The target is a DUF4176 domain-containing protein: MNEQFQSRSIDKGNDLLPIGTVLKIDGVEPFIMIYGRKQNQVDGDGKMWDYVGCPYPQGHLSTNTNLFFQHEDIAEVVFKGFETEGELAFRKELDRLLATKDV

The starting binder is a nanobody (VHH): QVQLVETGGGLVQPGGSLRLSCTASGFTFDEYAMNWVRQAPGKGLEWLSGINGDGFIKYYADSVKGRFTISRDNAKNTLYLQMNSLQPDDTAVYFCAKDKYNGFPLGTIDALDIWGQGTQVTVSS

Computed backbone of the complex, before any changes:
């Protein structure tokens, strides 16, 4: 009964989440969908953000619809984005590039 | 000239409501997240709420969640804070502030580069 009417809780894990993931951040309205990863803000201080998201279901309406956040900010994954071999390969490439930047 | 001007403060009874406004000029308002911050007498700054450029993402501190509502009208370059169920602890100077980032970073006052002069809210019997 209750499972029919509740979002399933998905462990966010320690790995970067795929594009299209829908999630909840405590204190933030609404649900957020990931559409970018490992991004700097324009005119920012060079801080690297794990994710760029947009409101769900509204989506990316303009450059002003975005939210920058870190993996640890995620309270709940509502829907994990589509994972292909290409997604998994790109995720590894992002990790590799950022490891060399940090060094 | 970049400017933020808050209005709507005043004296209210406990349990009452106020709506604060913040009119912006001198920058492209809809490109930036906007925030409300307060400073109670003898206290530090407390971040209360933020809203992204188009108004669809809103963030609230636990202390005001459910009682305060942030909104913006980009056609009027105006930020709002609707404050309900006010209590004496809400007595403070309330500031609006512009985020220096083009997006909406979670949750710090360190990112706020342009501040208004503030408006006094006093909640007392």
């Amino acid at each position: 009964m209750n499972e029919q009417f509740q979002s399933r809780s998905i462990d966010k894990g320690n790995d970067l989440l795929p594009i299209g993931t829908v999630l909840k951040i405590d204190g933030v309205e609404p649900f957020i969908m990931i559409y970018g990863r490992k991004q700097n803000q324009v005119d920012g201080d060079g801080k690297m953000w794990d994710y760029v998201g947009c409101p769900y279901p509204q989506g990316h309406l303009s450059t002003n619809t975005n939210l920058f956040f870190q993996h640890e900010d995620i309270a709940e994954v509502v829907f994990k984005g589509f994972e292909t071999e290409g997604e998994l390969a790109f995720r590894k490439e992002l990790d590799r590039l950022l490891a060399t930047k940090d060094v | 000239q970049v400017q933020l001007v808050e209005t709507g403060g005043g004296l209210v009874q406990p349990g009452g409501s106020l709506r604060l406004s913040c009119t912006a000029s001198g920058f492209t308002f809809d490109e930036y997240a906007m925030n409300w911050v307060r400073q109670a007498p003898g206290k530090g700054l407390e971040w209360l709420s933020g809203i992204n450029g188009d108004g669809f993402i809103k963030y609230y501190a636990d202390s005001v969640k459910g009682r305060f509502t942030i909104s913006r009208d980009n056609a009027k370059n105006t930020l709002y804070l609707q404050m309900n169920s006010l209590q004496p602890d809400d007595t403070a100077v309330y500031f609006c502030a512009k985020d220096k980032y083009n997006g909406f970073p979670l949750g710090t006052i360190d990112a706020l580069d342009i501040w208004g002069q503030g408006t006094q809210v006093t909640v007392s019997s």

Residues are numbered sequentially along each chain, not by an antibody scheme. All structures and binding effects here are model predictions, so experiments could show otherwise.

The site combines hydrophobic strand residues of the target, including I32, W49, P55 and L67, with loops spanning I25 to P30, Q41 to G44 and Q58 to N66. The nanobody meets it mainly through the binding loops CDR2 and CDR3. Each variant is made from the best design so far, called the template, and compared with it.

The CDR2 substitutions F56W and I57H, placed together in the starting template, seem unfavorable to predicted binding. Binder F56 rests against target P55, Q58 and L61, and binder I57 against target P30, I32, P55 and L67. A bulkier ring or a more polar side chain may suit this largely hydrophobic patch poorly, but the variant cannot be placed reliably, and neither change can be singled out.

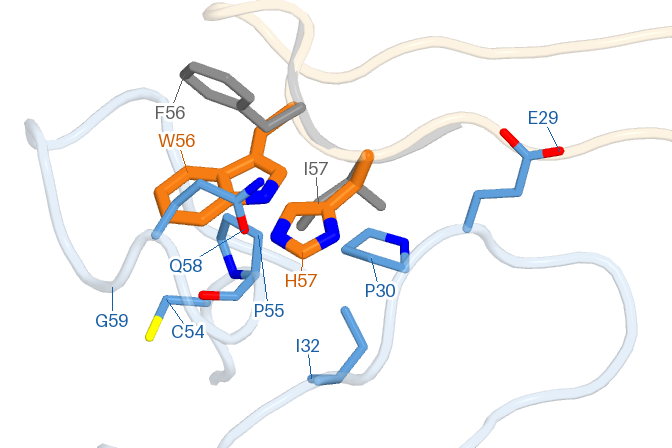
F56W and I57H laid onto the earlier pose near target P30, I32, P55 and Q58, with old side chains gray, new ones orange and target residues blue. In every panel, a dashed line is a polar contact in that particular model; some don't hold up in repeat predictions, and the text doesn't count them.

Modeling P105W in CDR3 places it about level with the template. Proline lies against target W49, whereas tryptophan only grazes target L67. The large ring apparently finds little to hold, and the template keeps proline.

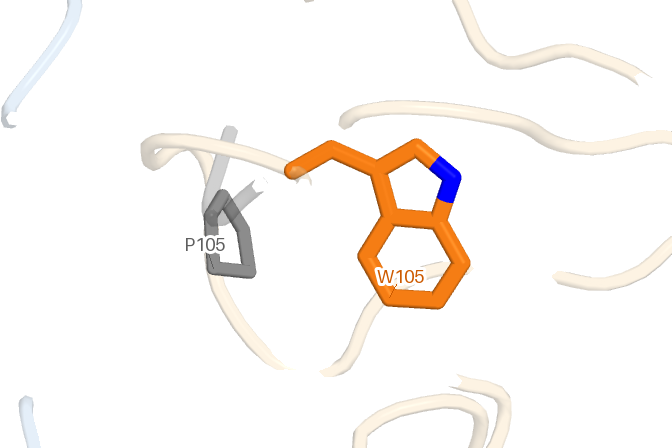
P105W, with the old binder laid onto the new pose and no target residue close enough to draw.

When I57T is modeled in CDR2, the complex is destabilized. No dependable pose shows what threonine does. It is branched like isoleucine but smaller and polar, so, as with histidine, a poor match to target I32, P55 and L67 is a plausible cause.

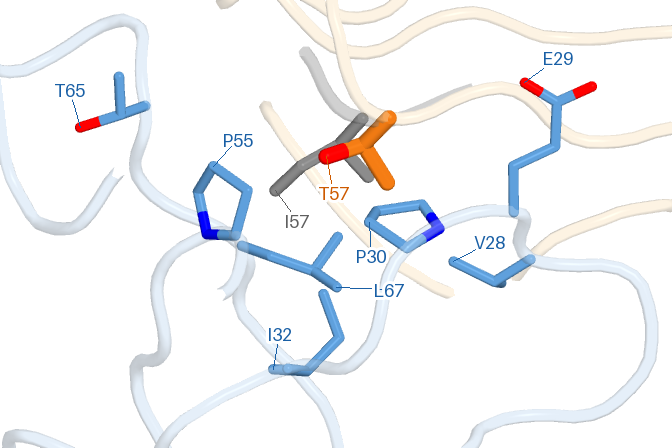
I57T among target P30, I32, P55 and L67.

Placing D54A in the template's CDR2 appears to weaken predicted binding. Aspartate sits against target N64 and T65, with a hydrogen bond between its backbone and that of N64. Alanine could in principle keep that bond, which suggests the side chain matters, although the variant's pose is too uncertain to confirm this.

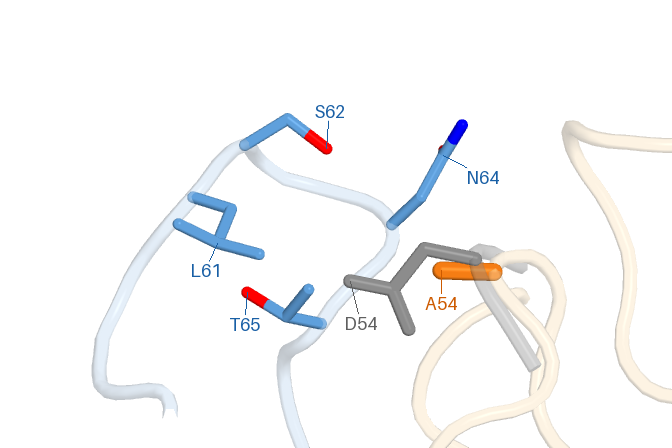
D54A beside target S62, N64 and T65.

The prediction for E31S in CDR1 puts it roughly even with the template. Both side chains merely brush target N64, so the charge probably matters little. Binder framework residue Y60 gains contact with target E29, but the variant is not kept.

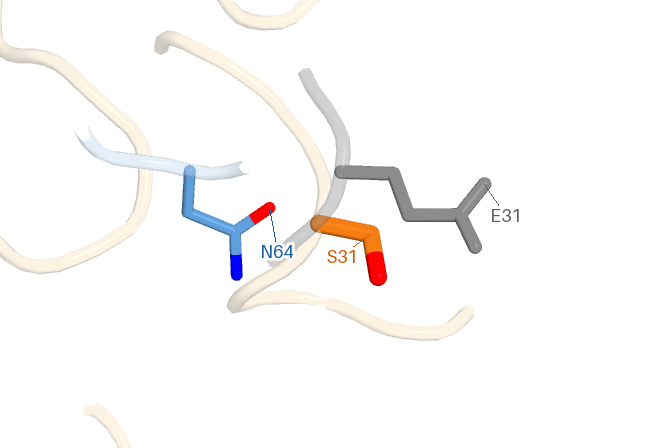
E31S near target N64.

With Y101A modeled in CDR3, the complex is stabilized. Tyrosine leans on target Q41 and G44 and hydrogen-bonds to target D45, while alanine hardly reaches that loop. However, backbone hydrogen bonds appear from binder N102 to target Q41 and from binder L106 to target F68. Removing the ring may let CDR3 settle better, and this variant becomes the template.

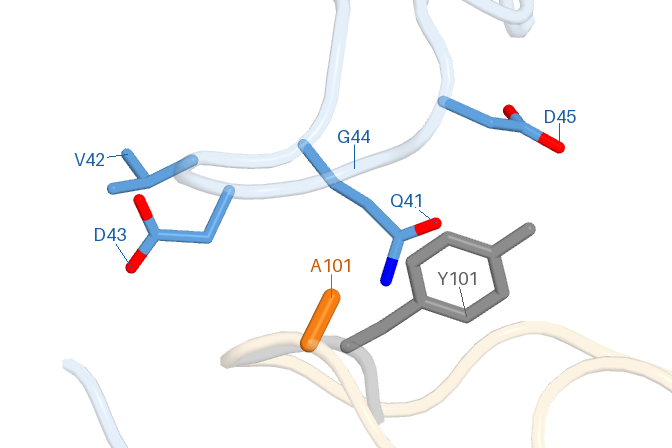
Y101A beside the target stretch from Q41 to D45.

Together, N102T and P105I in CDR3 seem favorable to predicted binding. Threonine keeps the backbone hydrogen bond to target Q41 and adds hydrogen bonding and packing with target D43, which binder A101 now also meets. Isoleucine takes over proline's contact with target W49, a natural partner for an aliphatic side chain. Binder G53 and L106 lose their backbone bonds to target N64 and F68, respectively, and binder I57 leaves target L67. This comparison cannot divide the credit, and both substitutions are carried forward.

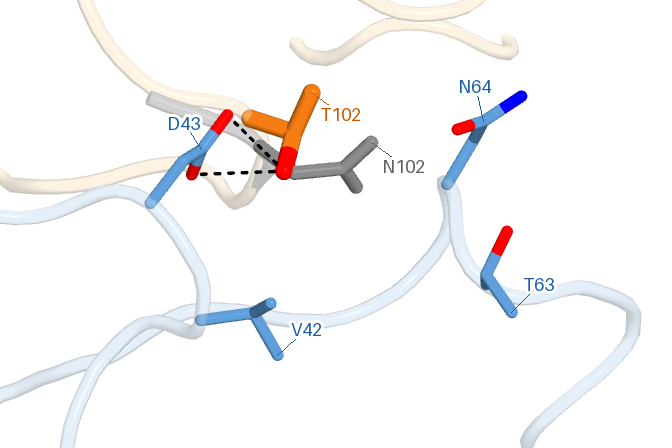
N102T near target V42, D43, T63 and N64.

Modeling E31R in CDR1 with T102Y in CDR3 leaves the pair about level with the template. Arginine stays at the fringe, near target T63 and N64. Tyrosine trades threonine's contacts with target D43 for packing and a backbone hydrogen bond at target V42. The exchange may simply balance out, and neither substitution is kept.

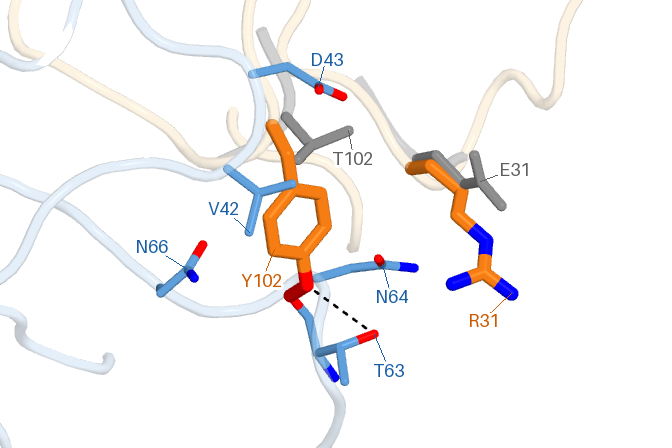
T102Y and E31R with target V42, D43, T63 and N64.

When N52D is modeled in CDR2, the complex becomes more stable. Asparagine hydrogen-bonds to the backbone of target N64, yet aspartate only skims target N64 and T65. The benefit may come through its neighbors: binder D54 gains hydrogen bonds to target S62 and N64, and binder F56 shifts from target P55 to T65. N52D joins the template, showing why it pays to look beyond the substituted residue.

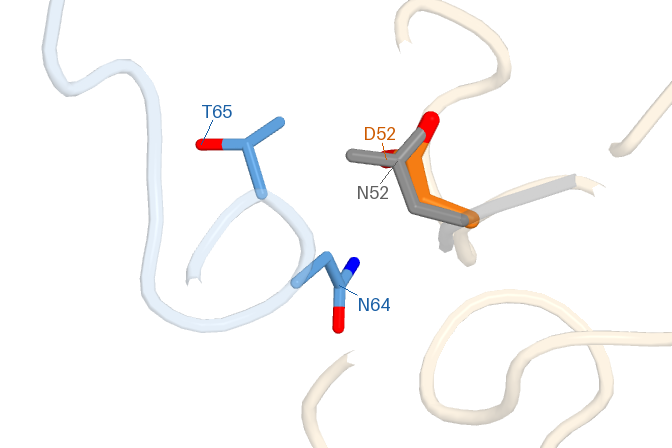
N52D beside target N64 and T65.

G53L in CDR2 and I105M in CDR3, introduced together, appear strongly unfavorable to predicted binding. Leucine presses against target S62, N64 and N66, where glycine made almost no contact, and methionine reaches target Q41 as well as W49. Hydrogen bonds to target N66 appear, but binder D30 loses its bond to target N64, and binder D54 its bonds to target S62 and N64. Leucine may crowd this polar loop, although methionine could share the blame.

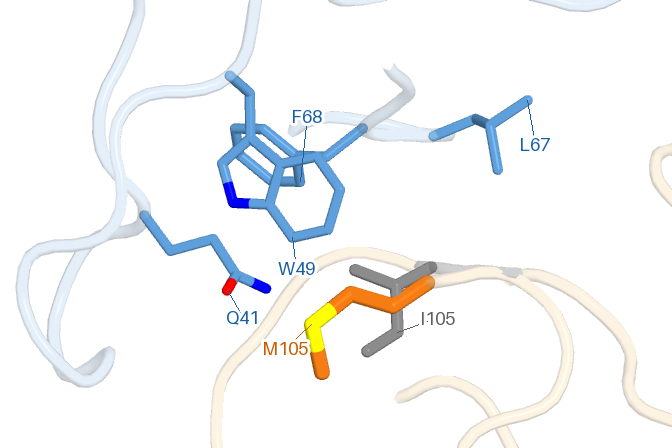
I105M among target Q41, W49, L67 and F68.

The prediction for F104R in CDR3 places it far below the template. Like phenylalanine, arginine contacts target L67 and forms backbone hydrogen bonds with target N66 and F68, so its own contacts do not explain the drop. Binder T102 loses its hold on target D43, and a charge beside hydrophobic L67 may be costly because it must shed surrounding water.

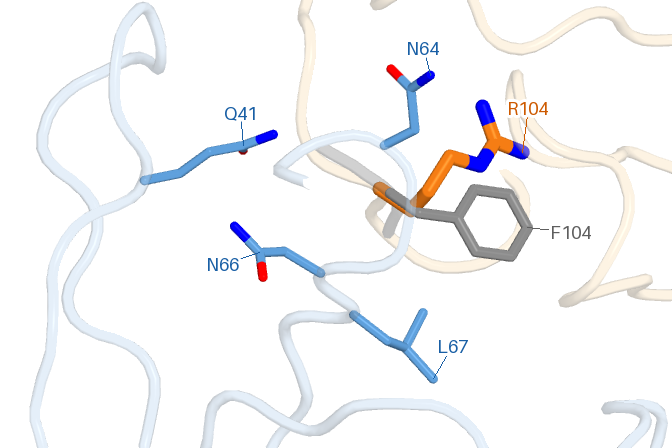
F104R near target Q41, N64, N66 and L67.

With E31N modeled in CDR1, the complex is essentially unaffected. The neutral amide, like the acid it replaces, scarcely meets target N64, and the template stands.

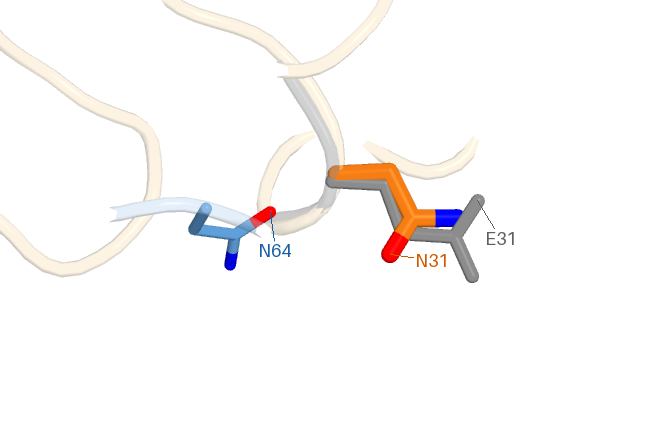
E31N near target N64.

A101L, placed in the template's CDR3, seems inconsequential for predicted binding. Leucine extends alanine's contact with target D43 to Q41 and G44, while binder T102 loses its interactions with D43. Gain and loss may cancel, and alanine stays. It also seems less likely that losing those interactions alone explains the F104R result.

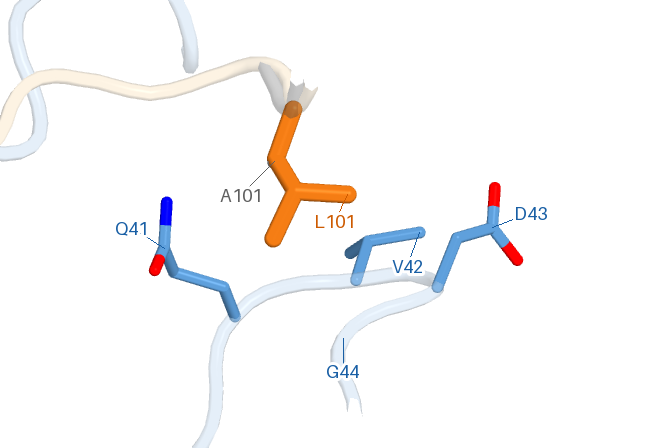
A101L beside target Q41, V42, D43 and G44.

Modeling the CDR3 reversion T102N puts it about even with the template. Asparagine keeps the backbone bond to target Q41 and hydrogen-bonds to target T63 and N64 in place of D43. Threonine is retained but appears dispensable. This hints that P105I mattered more in the earlier pair, although the template has since acquired N52D.

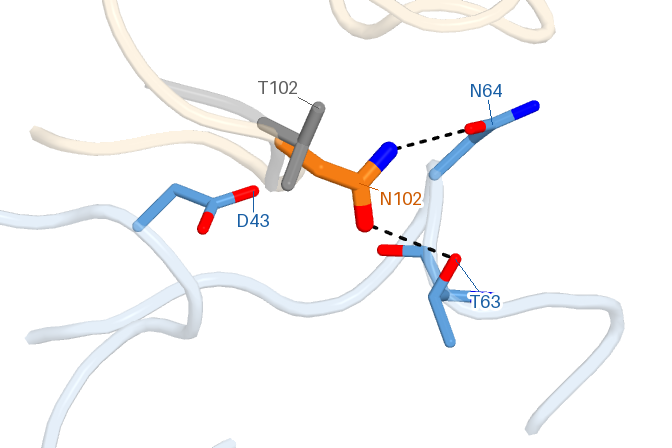
T102N among target D43, T63 and N64.

When E31Y is modeled in CDR1, the stability of the complex hardly changes. Even this large ring only grazes target N64, as glutamate does. Some CDR2 contacts rearrange around target P55 and T65 without evident benefit, so glutamate stays.

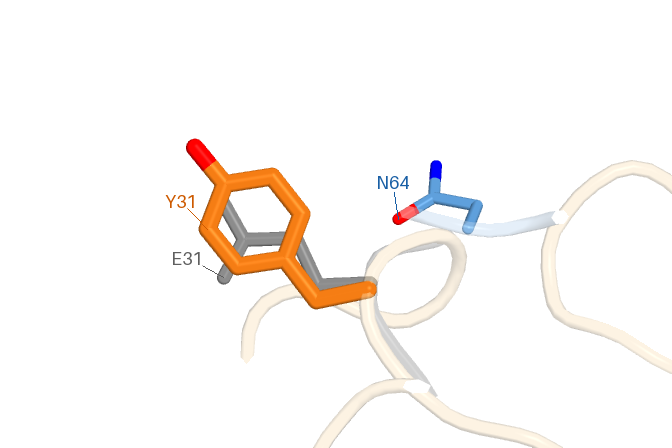
E31Y near target N64.

Combining F56I in CDR2 with L106Y in CDR3 seems highly unfavorable to predicted binding. Isoleucine keeps contact with target L61 and T65 and adds P55 and Q58. Tyrosine keeps target I25 and D73 but exchanges L67 for V28, while binder T102 again lets go of target D43. A larger, more polar ring may fit leucine's niche badly, or position 56 may need phenylalanine; the pair cannot separate these explanations.

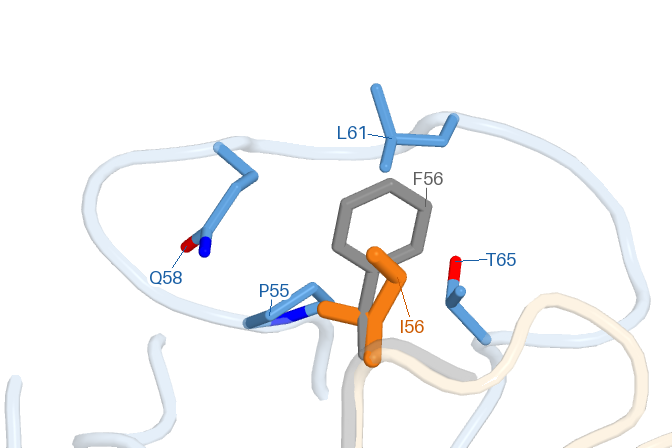
F56I among target P55, Q58, L61 and T65.

The best design carries N52D, Y101A, N102T and P105I, has a confidently modeled interface, and is predicted to bind far better than the start: QVQLVETGGGLVQPGGSLRLSCTASGFTFDEYAMNWVRQAPGKGLEWLSGIDGDGFIKYYADSVKGRFTISRDNAKNTLYLQMNSLQPDDTAVYFCAKDKATGFILGTIDALDIWGQGTQVTVSS

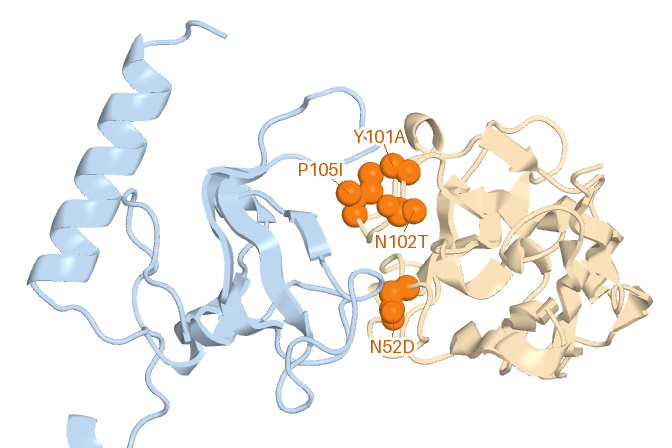
The whole final complex, with the target pale blue, the binder pale orange and the side chains changed by N52D, Y101A, N102T and P105I as orange spheres.

Against this target, the predictions favor hydrophobic packing framed by backbone hydrogen bonds. In CDR2, binder F56 covers target L61 and T65, and binder I57 supplies a nonpolar side chain for target I32 and P55. Binder K58 and Y60 bond to the backbone of target E29 and G27, with binder Y59 resting on target G27 and V28. In CDR3, binder F104 offers an uncharged ring to target L67 and backbone bonds to target N66 and F68. Aliphatic binder residues complete the patch, with I105 against target W49 and L106 against target I25, L67 and D73.

Beside the target's polar loop around S62 and N64, the predictions favor aspartate at binder positions 52 and 54. Binder position 101 does better with alanine than tyrosine and tolerates leucine, while positions 31 and 102 accept varied side chains. The predictions argue against threonine at binder position 57, alanine at 54 and especially arginine at 104. They also disfavor F56W with I57H and, strongly, G53L with I105M and F56I with L106Y, though that evidence applies only to the pairs.